# Mutating a nanobody against a DUF6980 domain-containing protein

The target is the DUF6980 domain-containing protein from Alphaproteobacteria (possibly one domain of it).

Target sequence: MNEKREFCLSERCHLTRSNSGAGHDTRFDEYFIPMDAHGVVRQQLFFCLWCGAKLPVSHRDEWFDKLEAMGIDPMHQDVPEEFKTDVWRTKKS

Starting nanobody, numbered sequentially along the chain: QVQLQESGGGLVQAGGSLRLSCAASGSISSIYIMGWYRQAPGKQREFVAISTITKTRYAGSVKGRFTISRDNAKNTVYLQMNSLEPEDTAVYYCNVLSYDTVYWGQGTQVTVSA

In silico complex, binder last:
Amino acid sequence: MNEKREFCLSERCHLTRSNSGAGHDTRFDEYFIPMDAHGVVRQQLFFCLWCGAKLPVSHRDEWFDKLEAMGIDPMHQDVPEEFKTDVWRTKKS
Amino acid sequence: QVQLQESGGGLVQAGGSLRLSCAASGSISSIYIMGWYRQAPGKQREFVAISTITKTRYAGSVKGRFTISRDNAKNTVYLQMNSLEPEDTAVYYCNVLSYDTVYWGQGTQVTVSA
């Protein structure tokens, strides 16, 4: 299943291109600029650098809430595989 | 890598207060999820408090007595513990979910005497 994106549609917007320098954490739908060689330190982007479009808010609260509802504390326990990717938020049952 | 260092533990009489601090190496982002856990001797480590992006939550046994807060400019999360009881005696750990994984501190001992 693929989410239809309604931002960064201009040919001049580079956000999703591989050479943009921006990263995407698909688990939380977070866009960022890596601030070190390994990507551990990140500057989150709230707006696209090219077109100014507002970017999605992080899904961390929803992710935590869904795991908690399943009886899983992700700060203390390992999480199911679908919660390590975007599947937990894009999957339809 | 994020390194966490707790401080502020110690010995306190029942009814007293302590403020624990957890200093992080490197920047704490506003999107980090941060928590406090504790482990009494012979027991498993248990949840105490958590701060997500928009919410705080507490274990039932500490609600109303403990408050989690953070100061991102100082890269520090706090646990204010009021009305302490002997049952609160434990090693207290902070943790953080950064961008990729959960990091844990080394712990600080809190001892509440009757």
């Amino acid at each position: 299943m693929n989410e239809k994106r309604e931002f960064c549609l201009s040919e001049r917007c580079h956000l999703t291109r591989s050479n943009s320098g921006a990263g995407h954490d698909t688990r939380f739908d977070e866009y960022f600029i890596p601030m070190d060689a390994h990507g551990v330190v990140r500057q989150q982007l709230f707006f696209c650098l090219w077109c100014g479009a507002k970017l999605p808010v992080s899904h961390r609260d929803e992710w935590f809430d869904k795991l908690e509802a399943m009886g899983i504390d992700p700060m203390h326990q390992d999480v199911p595989e679908e919660f390590k990717t975007d599947v937990w938020r894009t999957k339809k049952s | 890598q994020v390194q966490l260092q707790e401080s502020g533990g110690g010995l306190v009489q029942a009814g007293g207060s302590l403020r624990l601090s957890c200093a992080a190496s490197g920047s704490i982002s506003s999107i980090y999820i941060m928590g406090w856990y504790r482990q009494a001797p012979g027991k498993q480590r248990e949840f105490v408090a958590i701060s997500t992006i928009t919410k705080t939550r507490y274990a039932g046994s500490v609600k109303g007595r403990f408050t989690i807060s953070r100061d991102n400019a100082k890269n520090t999360v706090y646990l204010q513990m009021n009305s302490l009881e002997p049952e609160d005696t434990a090693v207290y750990y902070c943790n953080v979910l950064s961008y990729d994984t959960v990091y844990w501190g080394q712990g600080t001992q809190v001892t509440v005497s009757a």

Every structure and every ranking below is computed, and nothing here has been measured in a laboratory.

1. The first mutant carries a single mutation in CDR3, Tyr99 to Trp, made in the starting design. It ranks about level with that parent, which stays in place. In the parent, the Tyr99 side chain hydrogen-bonds to the backbone of the target's Arg42 and rests against that residue, while its own backbone bonds to target Arg27. Trp99 keeps the Arg27 bond and the Arg42 contact, but its side-chain bond moves to the backbone of Val40. Both side chains are aromatic and can hydrogen-bond, which may be why the exchange is nearly neutral.

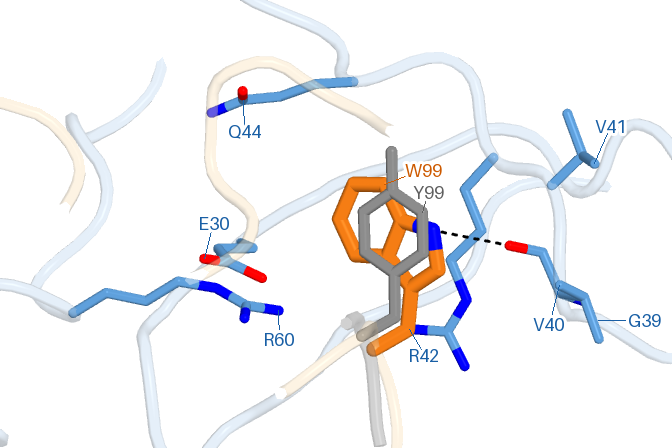
Tyr99 to Trp, with the old side chain gray, the new one orange and target residues including Val40, Arg42 and Arg60 blue. Dashes in these pictures mark polar contacts in a single prediction; the text counts only contacts that most of the models share.

2. Four mutations come together: Ile33 to Tyr in CDR1, Thr52 to Ile and Lys55 to Asn in CDR2, and Asp100 to Glu in CDR3. The mutant ranks far lower, and the starting design remains the parent. There, Ile33 lies against target Arg60, Phe64 and Met75, Thr52 hydrogen-bonds to Asp61 and touches Phe64, and Lys55 forms a salt bridge with Asp65. Asp100 only grazes Arg27. The mutant has no reliable predicted placement, so its new contacts cannot be read. Uncharged Asn55 cannot keep the salt bridge, a likely part of the loss, though the four effects are not separable.

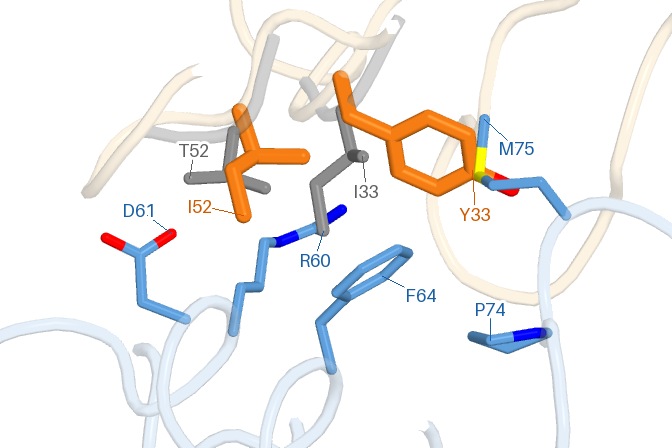
Ile33 to Tyr and Thr52 to Ile, the mutant laid onto the parent's pose, near target Arg60, Asp61, Phe64 and Met75.

3. This mutant combines Tyr32 to Phe in CDR1, Thr54 to His in CDR2, and Ser98 to Ala and Tyr99 to Trp in CDR3. It ranks higher and becomes the new parent, with all four mutations carried forward. Trp99 now lies against target Val41, Arg42 and Gln44, and its backbone bonds to Arg42 instead of Arg27. Ala98 keeps the backbone bond to Arg60 that Ser98 made. His54 keeps only a backbone bond to Asp61, losing the side-chain bond of Thr54, and residue 32 merely brushes Arg60 before and after. Leu97 gains Phe28, while Ile31 loses Gln44. The broader Trp surface may contribute, but Trp99 alone was roughly neutral, so the predicted gain belongs to the set.

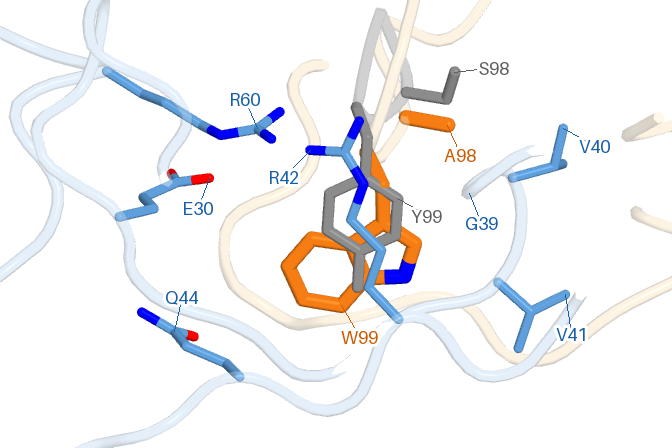
Tyr99 to Trp and Ser98 to Ala, near target Val40, Val41, Arg42, Gln44 and Arg60.

4. Here Gly35 in CDR1 changes to Asp, and three CDR3 residues change with it: Trp99 to Tyr, Asp100 to Glu and Val102 to Tyr. The result is a large predicted loss, and the parent is kept. In that parent, Trp99 covers target Val41, Arg42 and Gln44, the Asp100 backbone bonds to Arg27, and Val102 sits against Met75, which Gly35 touches lightly. No dependable pose shows what replaces these contacts. Asp35 and Tyr102 both add bulk near Met75, so crowding is one possible reason.

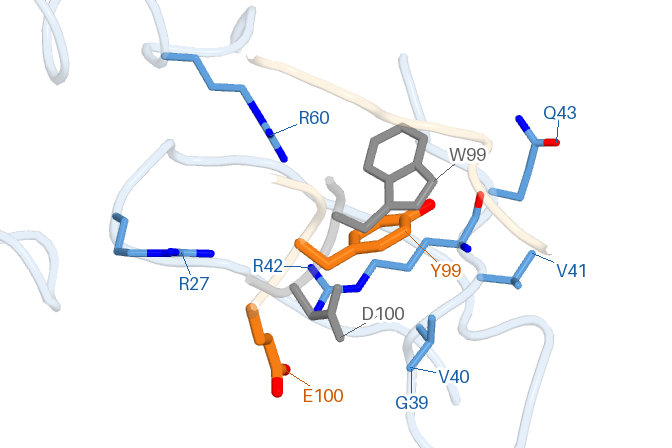
Trp99 to Tyr and Asp100 to Glu, the mutant laid onto the parent's pose, near target Arg27, Val40, Arg42 and Arg60.

5. A lone CDR2 mutation, Ile53 to Asn, gives a mutant that ranks higher and becomes the new parent. Ile53 touches target Arg60 and Asp61 and bonds to Asp61 through its backbone; Asn53 keeps that bond but not the side-chain contacts. Elsewhere, Lys55 gains contact with Phe64 and a salt bridge with Glu68, and the Trp99 backbone gains a bond to Arg60. In exchange, Thr52 and His54 lose hydrogen bonds to Asp61, and Leu97 loses Phe28. Polar Asn probably suits these charged surroundings better than greasy Ile, and here the predicted gain does trace to one mutation.

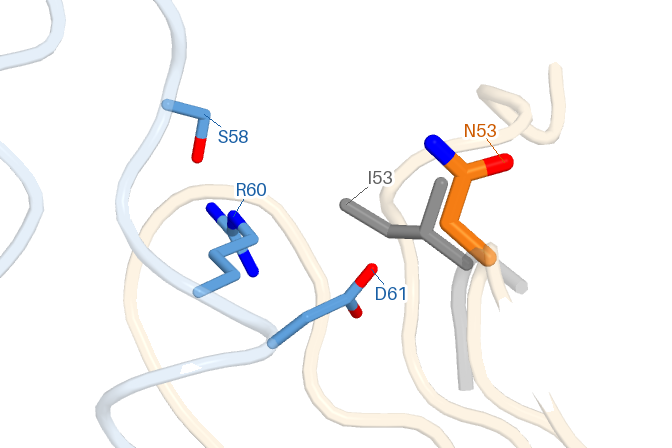
Ile53 to Asn, near target Ser58, Arg60 and Asp61.

6. The next mutant joins Ile31 to Phe and Gly35 to Lys in CDR1 with Leu97 to Tyr and Ala98 to Ser in CDR3. It ranks far lower than the parent, which stands. In the parent, Ile31 rests on target Arg60, Leu97 fits against Trp63 and Met75, and the backbones of Leu97 and Ala98 both bond to Arg60. The mutant's own contacts are too uncertain to describe. Lys35 would bring a long, charged chain close to Met75, a plausible cost. Ser98 is a less obvious suspect, since the starting design had it.

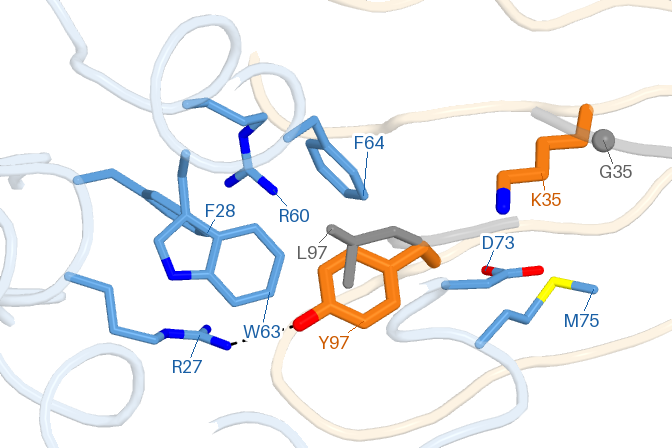
Leu97 to Tyr and Gly35 to Lys, near target Phe28, Arg60, Trp63 and Met75.

7. Lys55 to Leu in CDR2 is combined with Trp99 to Met, Asp100 to Asn and Tyr103 to His in CDR3. The mutant falls far below the parent and is dropped. Parental Lys55 forms salt bridges with target Asp65 and Glu68, while Trp99 spans Val41, Arg42 and Gln44. The prediction settles on no clear arrangement for the mutant. Leu55 has no charge to offer the two acids, which probably hurts, but the other three mutations may matter as well.

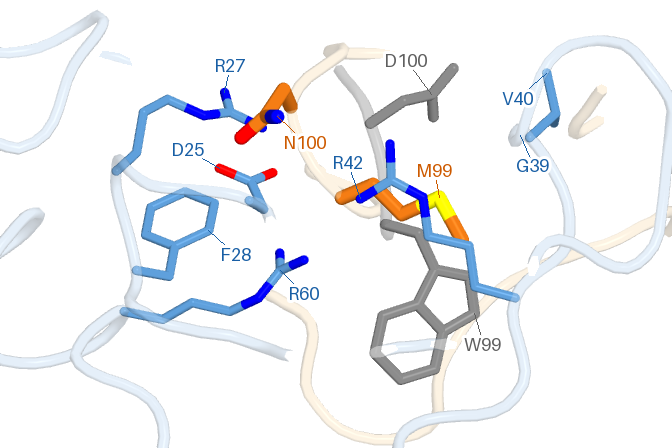
Trp99 to Met and Asp100 to Asn, the mutant laid onto the parent's pose, near target Arg27, Val40, Arg42 and Arg60.

8. Two CDR2 mutations, His54 to Thr and Arg57 to Tyr, are paired with two in CDR3, Ala98 to Asp and Val102 to Ala. Again measured against the Asn53 parent, the mutant ranks far lower. The parent's His54 touches target Asp61 and hydrogen-bonds to Asp65, Arg57 has a salt bridge with Glu68, and Val102 meets Met75. What the mutant does instead is unclear from its model. Neutral Tyr57 cannot replace the salt bridge, a probable but not isolated cause.

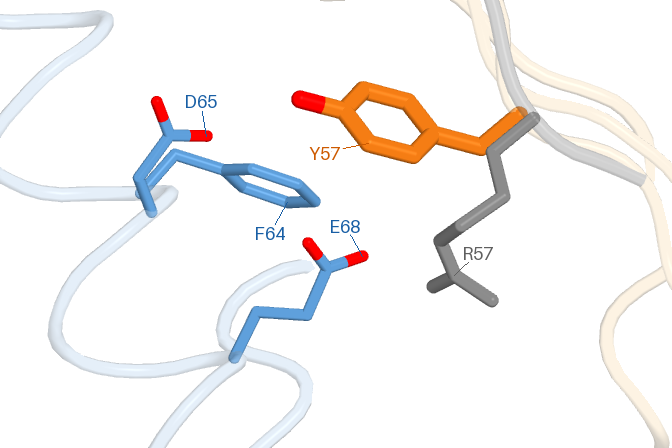
Arg57 to Tyr, the mutant laid onto the parent's pose, near target Phe64, Asp65 and Glu68.

9. Only Val102, in CDR3, changes here, to Phe. The single mutation brings a large predicted loss, and the parent keeps its place. Val102 sits against target Met75, and the mutant cannot be placed on the target with any confidence. Phe is also hydrophobic but much larger, so a shortage of room is the likeliest explanation.

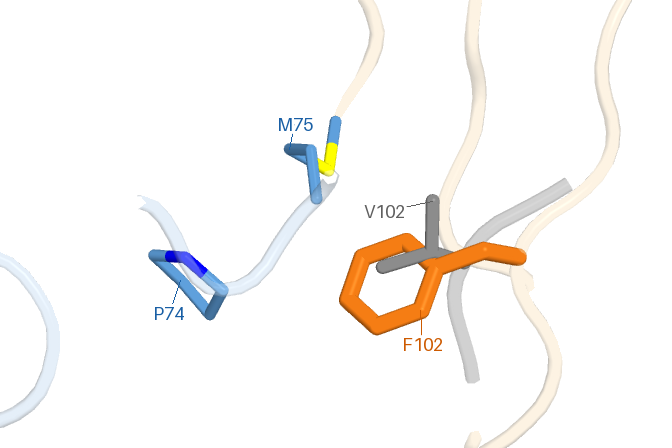
Val102 to Phe, near target Pro74 and Met75.

10. This mutant has Gly35 to Met in CDR1, Thr52 to His and Lys55 to Tyr in CDR2, and Leu97 to Asp in CDR3. It ranks far lower, leaving the parent unchanged. The parent's Thr52 touches target Phe64, Lys55 pairs with Asp65 and Glu68, and Leu97 lies against Trp63 and Met75. The mutant's interface is not resolved. Asp97 would set a negative charge among hydrophobic side chains, a reasonable suspect among four.

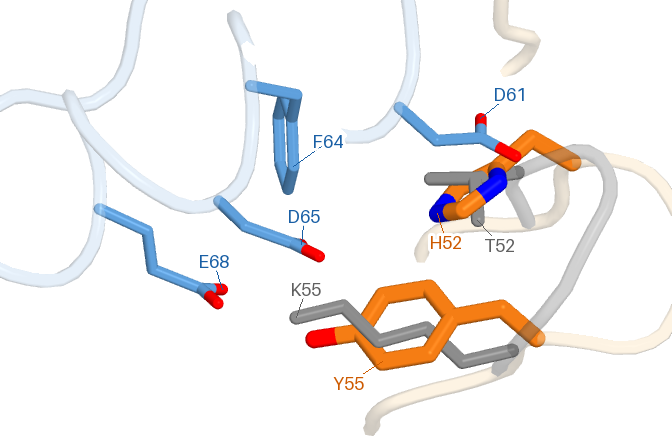
Lys55 to Tyr and Thr52 to His, the mutant laid onto the parent's pose, near target Asp61, Phe64, Asp65 and Glu68.

11. Phe32 to Tyr and Ile33 to Thr in CDR1 are joined by Ala98 to Asp and Trp99 to Tyr in CDR3. The parent survives, as the mutant ranks far lower. Thr33 still touches target Phe64 and Met75 and adds a hydrogen bond to Arg60. Asp98, however, loses its backbone bond to Arg60, and Tyr99 gives up Val41 and Gln44. Ser29 gains bonds to the backbones of Val40 and Arg42, while Lys55 loses its salt bridge with Glu68. The new polar contacts seem not to repay what is lost.

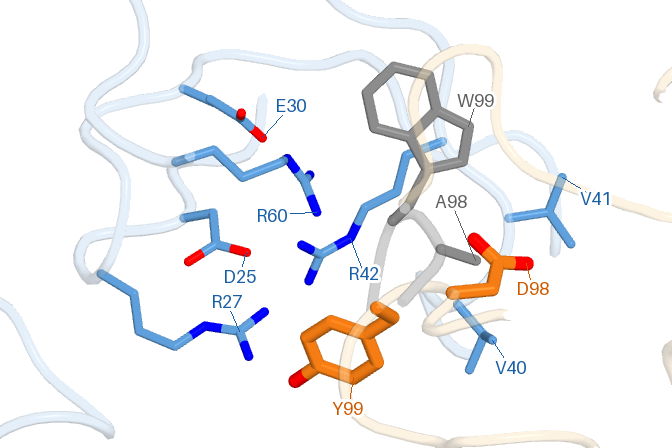
Trp99 to Tyr and Ala98 to Asp, near target Arg27, Val40, Arg42 and Arg60.

12. Met34 to Trp in CDR1, Thr52 to Tyr and His54 to Gly in CDR2, and Leu97 to Met in CDR3 make up this mutant. Its ranking is far below the parent's, so none is kept. Met97 still meets target Trp63 and Met75 and adds Pro74, but loses the backbone bond to Arg60. Tyr52 trades Phe64 for Asp61, and Trp34 finds no lasting contact. Gly54, with no side chain, cannot reach Asp61 or Asp65 as His54 does, which may explain part of the drop.

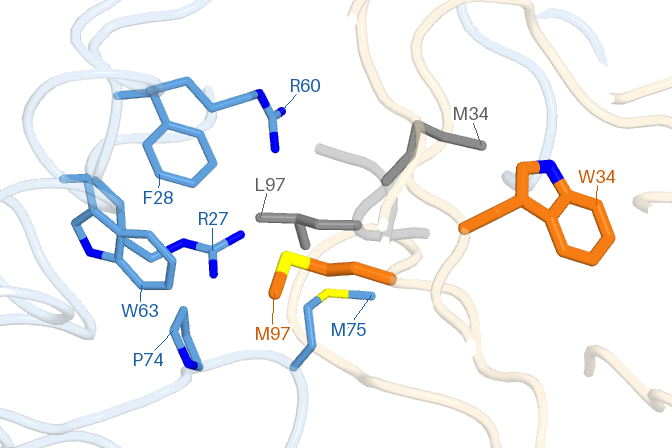
Leu97 to Met and Met34 to Trp, near target Phe28, Arg60, Trp63 and Met75.

13. Four mutations are tested at once: Gly35 to Asn in CDR1, Ile50 to Leu and Thr52 to Asp in CDR2, and Tyr103 to Arg in CDR3. The mutant ranks far lower, and the parent continues. In the parent, Ile50 lies against target Phe64 and Met75, Thr52 touches Phe64, and Tyr103 skims Val40. No firm pose emerges for the mutant. Asp52 would add negative charge near the target's Asp61 and Asp65, so repulsion may contribute.

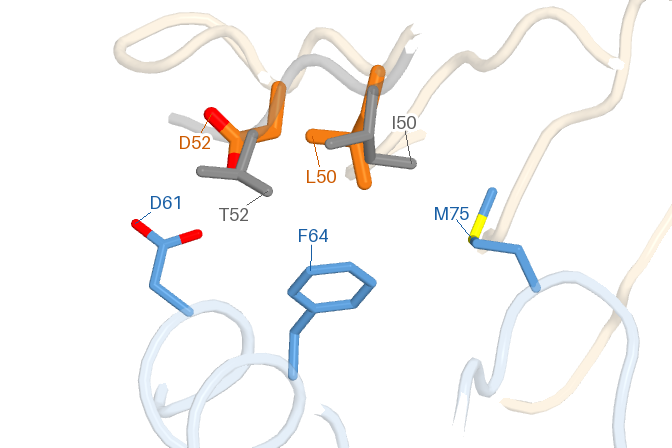
Thr52 to Asp and Ile50 to Leu, the mutant laid onto the parent's pose, near target Asp61, Phe64 and Met75.

14. Ile33 to Leu in CDR1 and Lys55 to Ala in CDR2 are combined with Val96 to Ala and Val102 to Ile in CDR3. This set ranks far lower, and the parent is retained. Three of the mutations swap one hydrophobic residue for another near target Met75. The fourth removes the charge that pairs with Asp65 and Glu68, perhaps the most costly change, although the mutant's uncertain pose cannot confirm it.

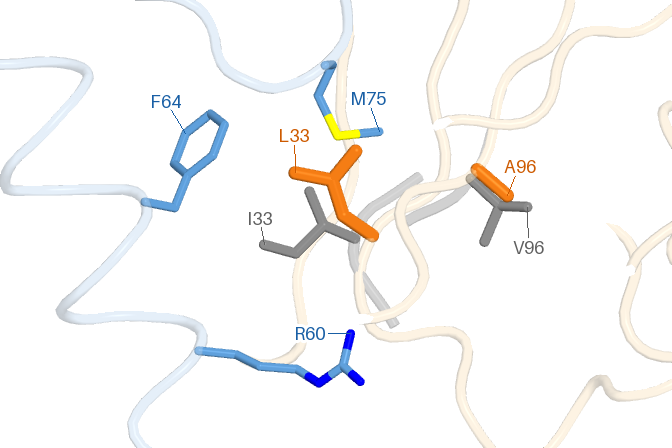
Ile33 to Leu and Val96 to Ala, the mutant laid onto the parent's pose, near target Arg60, Phe64 and Met75.

15. Ala98 to Asn, in CDR3, is the sole mutation. It causes a large predicted loss, and Ala98 stays in the parent. Asn98 loses the backbone bond to target Arg60 and only skims Val40. Phe32 gains Arg60 and Trp63, but Asn53 loses its backbone bond to Asp61, and Asn95 loses its side-chain bond to the backbone of Met75. A larger, more polar side chain probably fits poorly at this position.

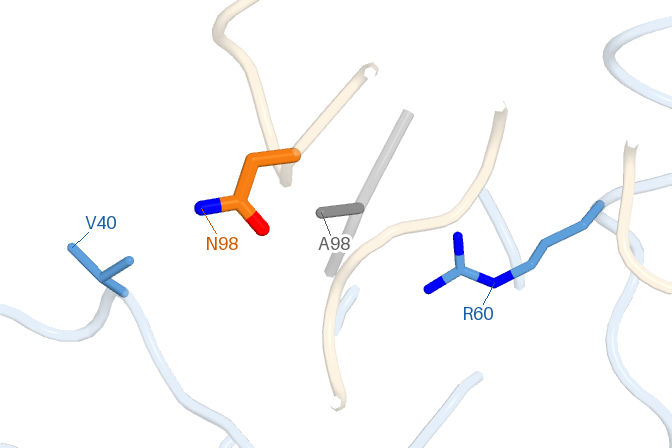
Ala98 to Asn, near target Val40 and Arg60.

16. The mutations are Ile31 to Met in CDR1, Asn53 to His and Arg57 to Pro in CDR2, and Leu97 to Phe in CDR3. Together they rank far lower than the parent, which is unchanged. Phe97 keeps target Trp63 and Met75 and adds Phe28, yet loses the backbone bond to Arg60. His53 bonds to Asp61 through its side chain rather than its backbone, and Met31 loses Arg60. Uncharged Pro57 cannot form the salt bridge with Glu68, a likely contributor.

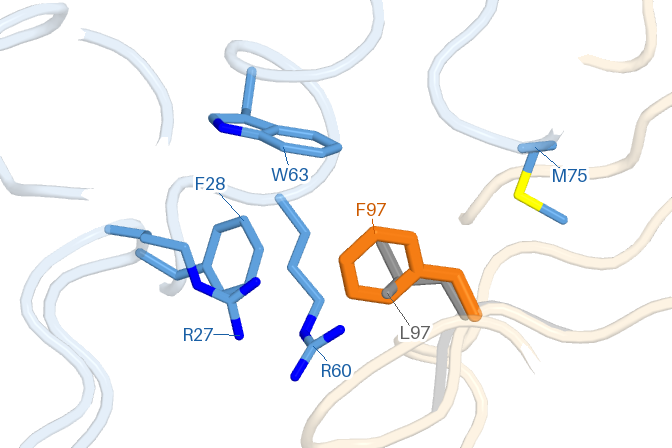
Leu97 to Phe, near target Phe28, Arg60, Trp63 and Met75.

17. Ile31 to Phe and Gly35 to Thr in CDR1 accompany Val102 to Tyr and Tyr103 to Ile in CDR3. The mutant ranks far lower, so the parent holds. Parental Ile31 rests on target Arg60 and Val102 on Met75; the mutant's replacements for these contacts are not reliably modelled. Tyr102 is bulky, like the Phe102 that ranked far lower alone, so size at this position is a fair suspicion.

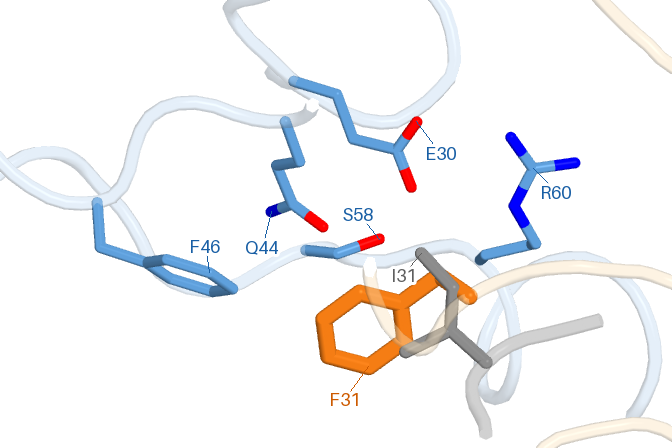
Ile31 to Phe, near target Glu30, Gln44, Ser58 and Arg60.

18. Tyr103 to Met, in CDR3, is tested alone. It ranks far lower, and Tyr103 is kept. Both side chains make only slight contact with target Val40, but the whole binder shifts: Ile31 loses Arg60, Asn53 loses its backbone bond to Asp61, and Lys55 loses Phe64. The direct contacts of residue 103 do not explain so large an effect.

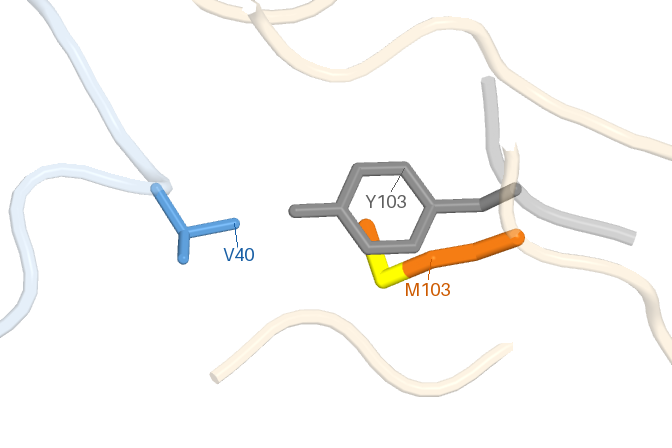
Tyr103 to Met, near target Val40.

19. Ile31 and Phe32 in CDR1 both change to Tyr, with His54 to Thr in CDR2 and Trp99 to Tyr in CDR3. The mutant ranks far lower, and the parent is not replaced. The binder shifts and gains polar contacts: Tyr32 bonds to the backbones of target Val40, Val41 and Arg42, and Thr54 bonds to Asp61. Against that, Tyr99 loses Val41 and Gln44, and Lys55 loses Phe64 and its salt bridge with Glu68. Extra hydrogen bonds apparently do not make up for these losses.

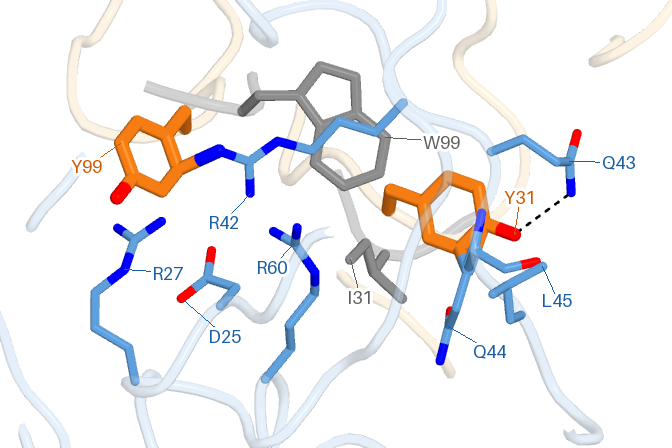
Trp99 to Tyr and Ile31 to Tyr, the old binder laid onto the new pose, near target Asp25, Arg27, Arg42, Gln44 and Arg60.

The best design overall is the mutant from paragraph 5, with Phe32, Asn53, His54, Ala98 and Trp99. It ranks far higher than the starting design.

Final sequence: QVQLQESGGGLVQAGGSLRLSCAASGSISSIFIMGWYRQAPGKQREFVAISTNHKTRYAGSVKGRFTISRDNAKNTVYLQMNSLEPEDTAVYYCNVLAWDTVYWGQGTQVTVSA

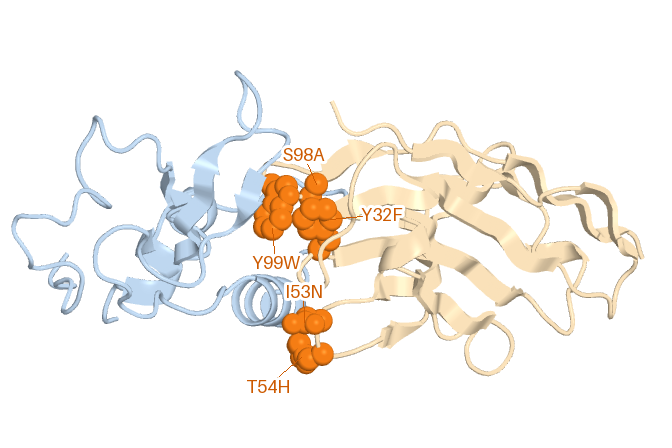
The whole final complex, target pale blue and binder pale orange, with the side chains that differ from the start as orange spheres.

What does this target want from a binder? The predictions favor a hydrophobic center, with Ile33, Ile50, Leu97 and Val102 facing target Trp63, Phe64 and Met75. Val102 should not grow to Phe; the other replacements here were tested only in groups. Beside this center, positive charge suits the target's acids: Lys55 pairs with Asp65 and Glu68, and Arg57 with Glu68. Every mutant lacking either charge ranks far lower, though always with other mutations present.

At position 53, polar Asn is favored over Ile. Position 98 favors a small residue, with Ala in the best design and Asn alone clearly disfavored. Trp99 covers Val41, Arg42 and Gln44, but its benefit appears only in company, and its replacements were never tested alone in the improved parent. Tyr103 is worth keeping, even though its contacts do not show why.

The predictions advise against bulk at position 102 and, more tentatively, against negative charge at positions 52, 97 and 98 or any side chain at Gly35. They also caution against counting hydrogen bonds: several mutants gain them and still rank far lower.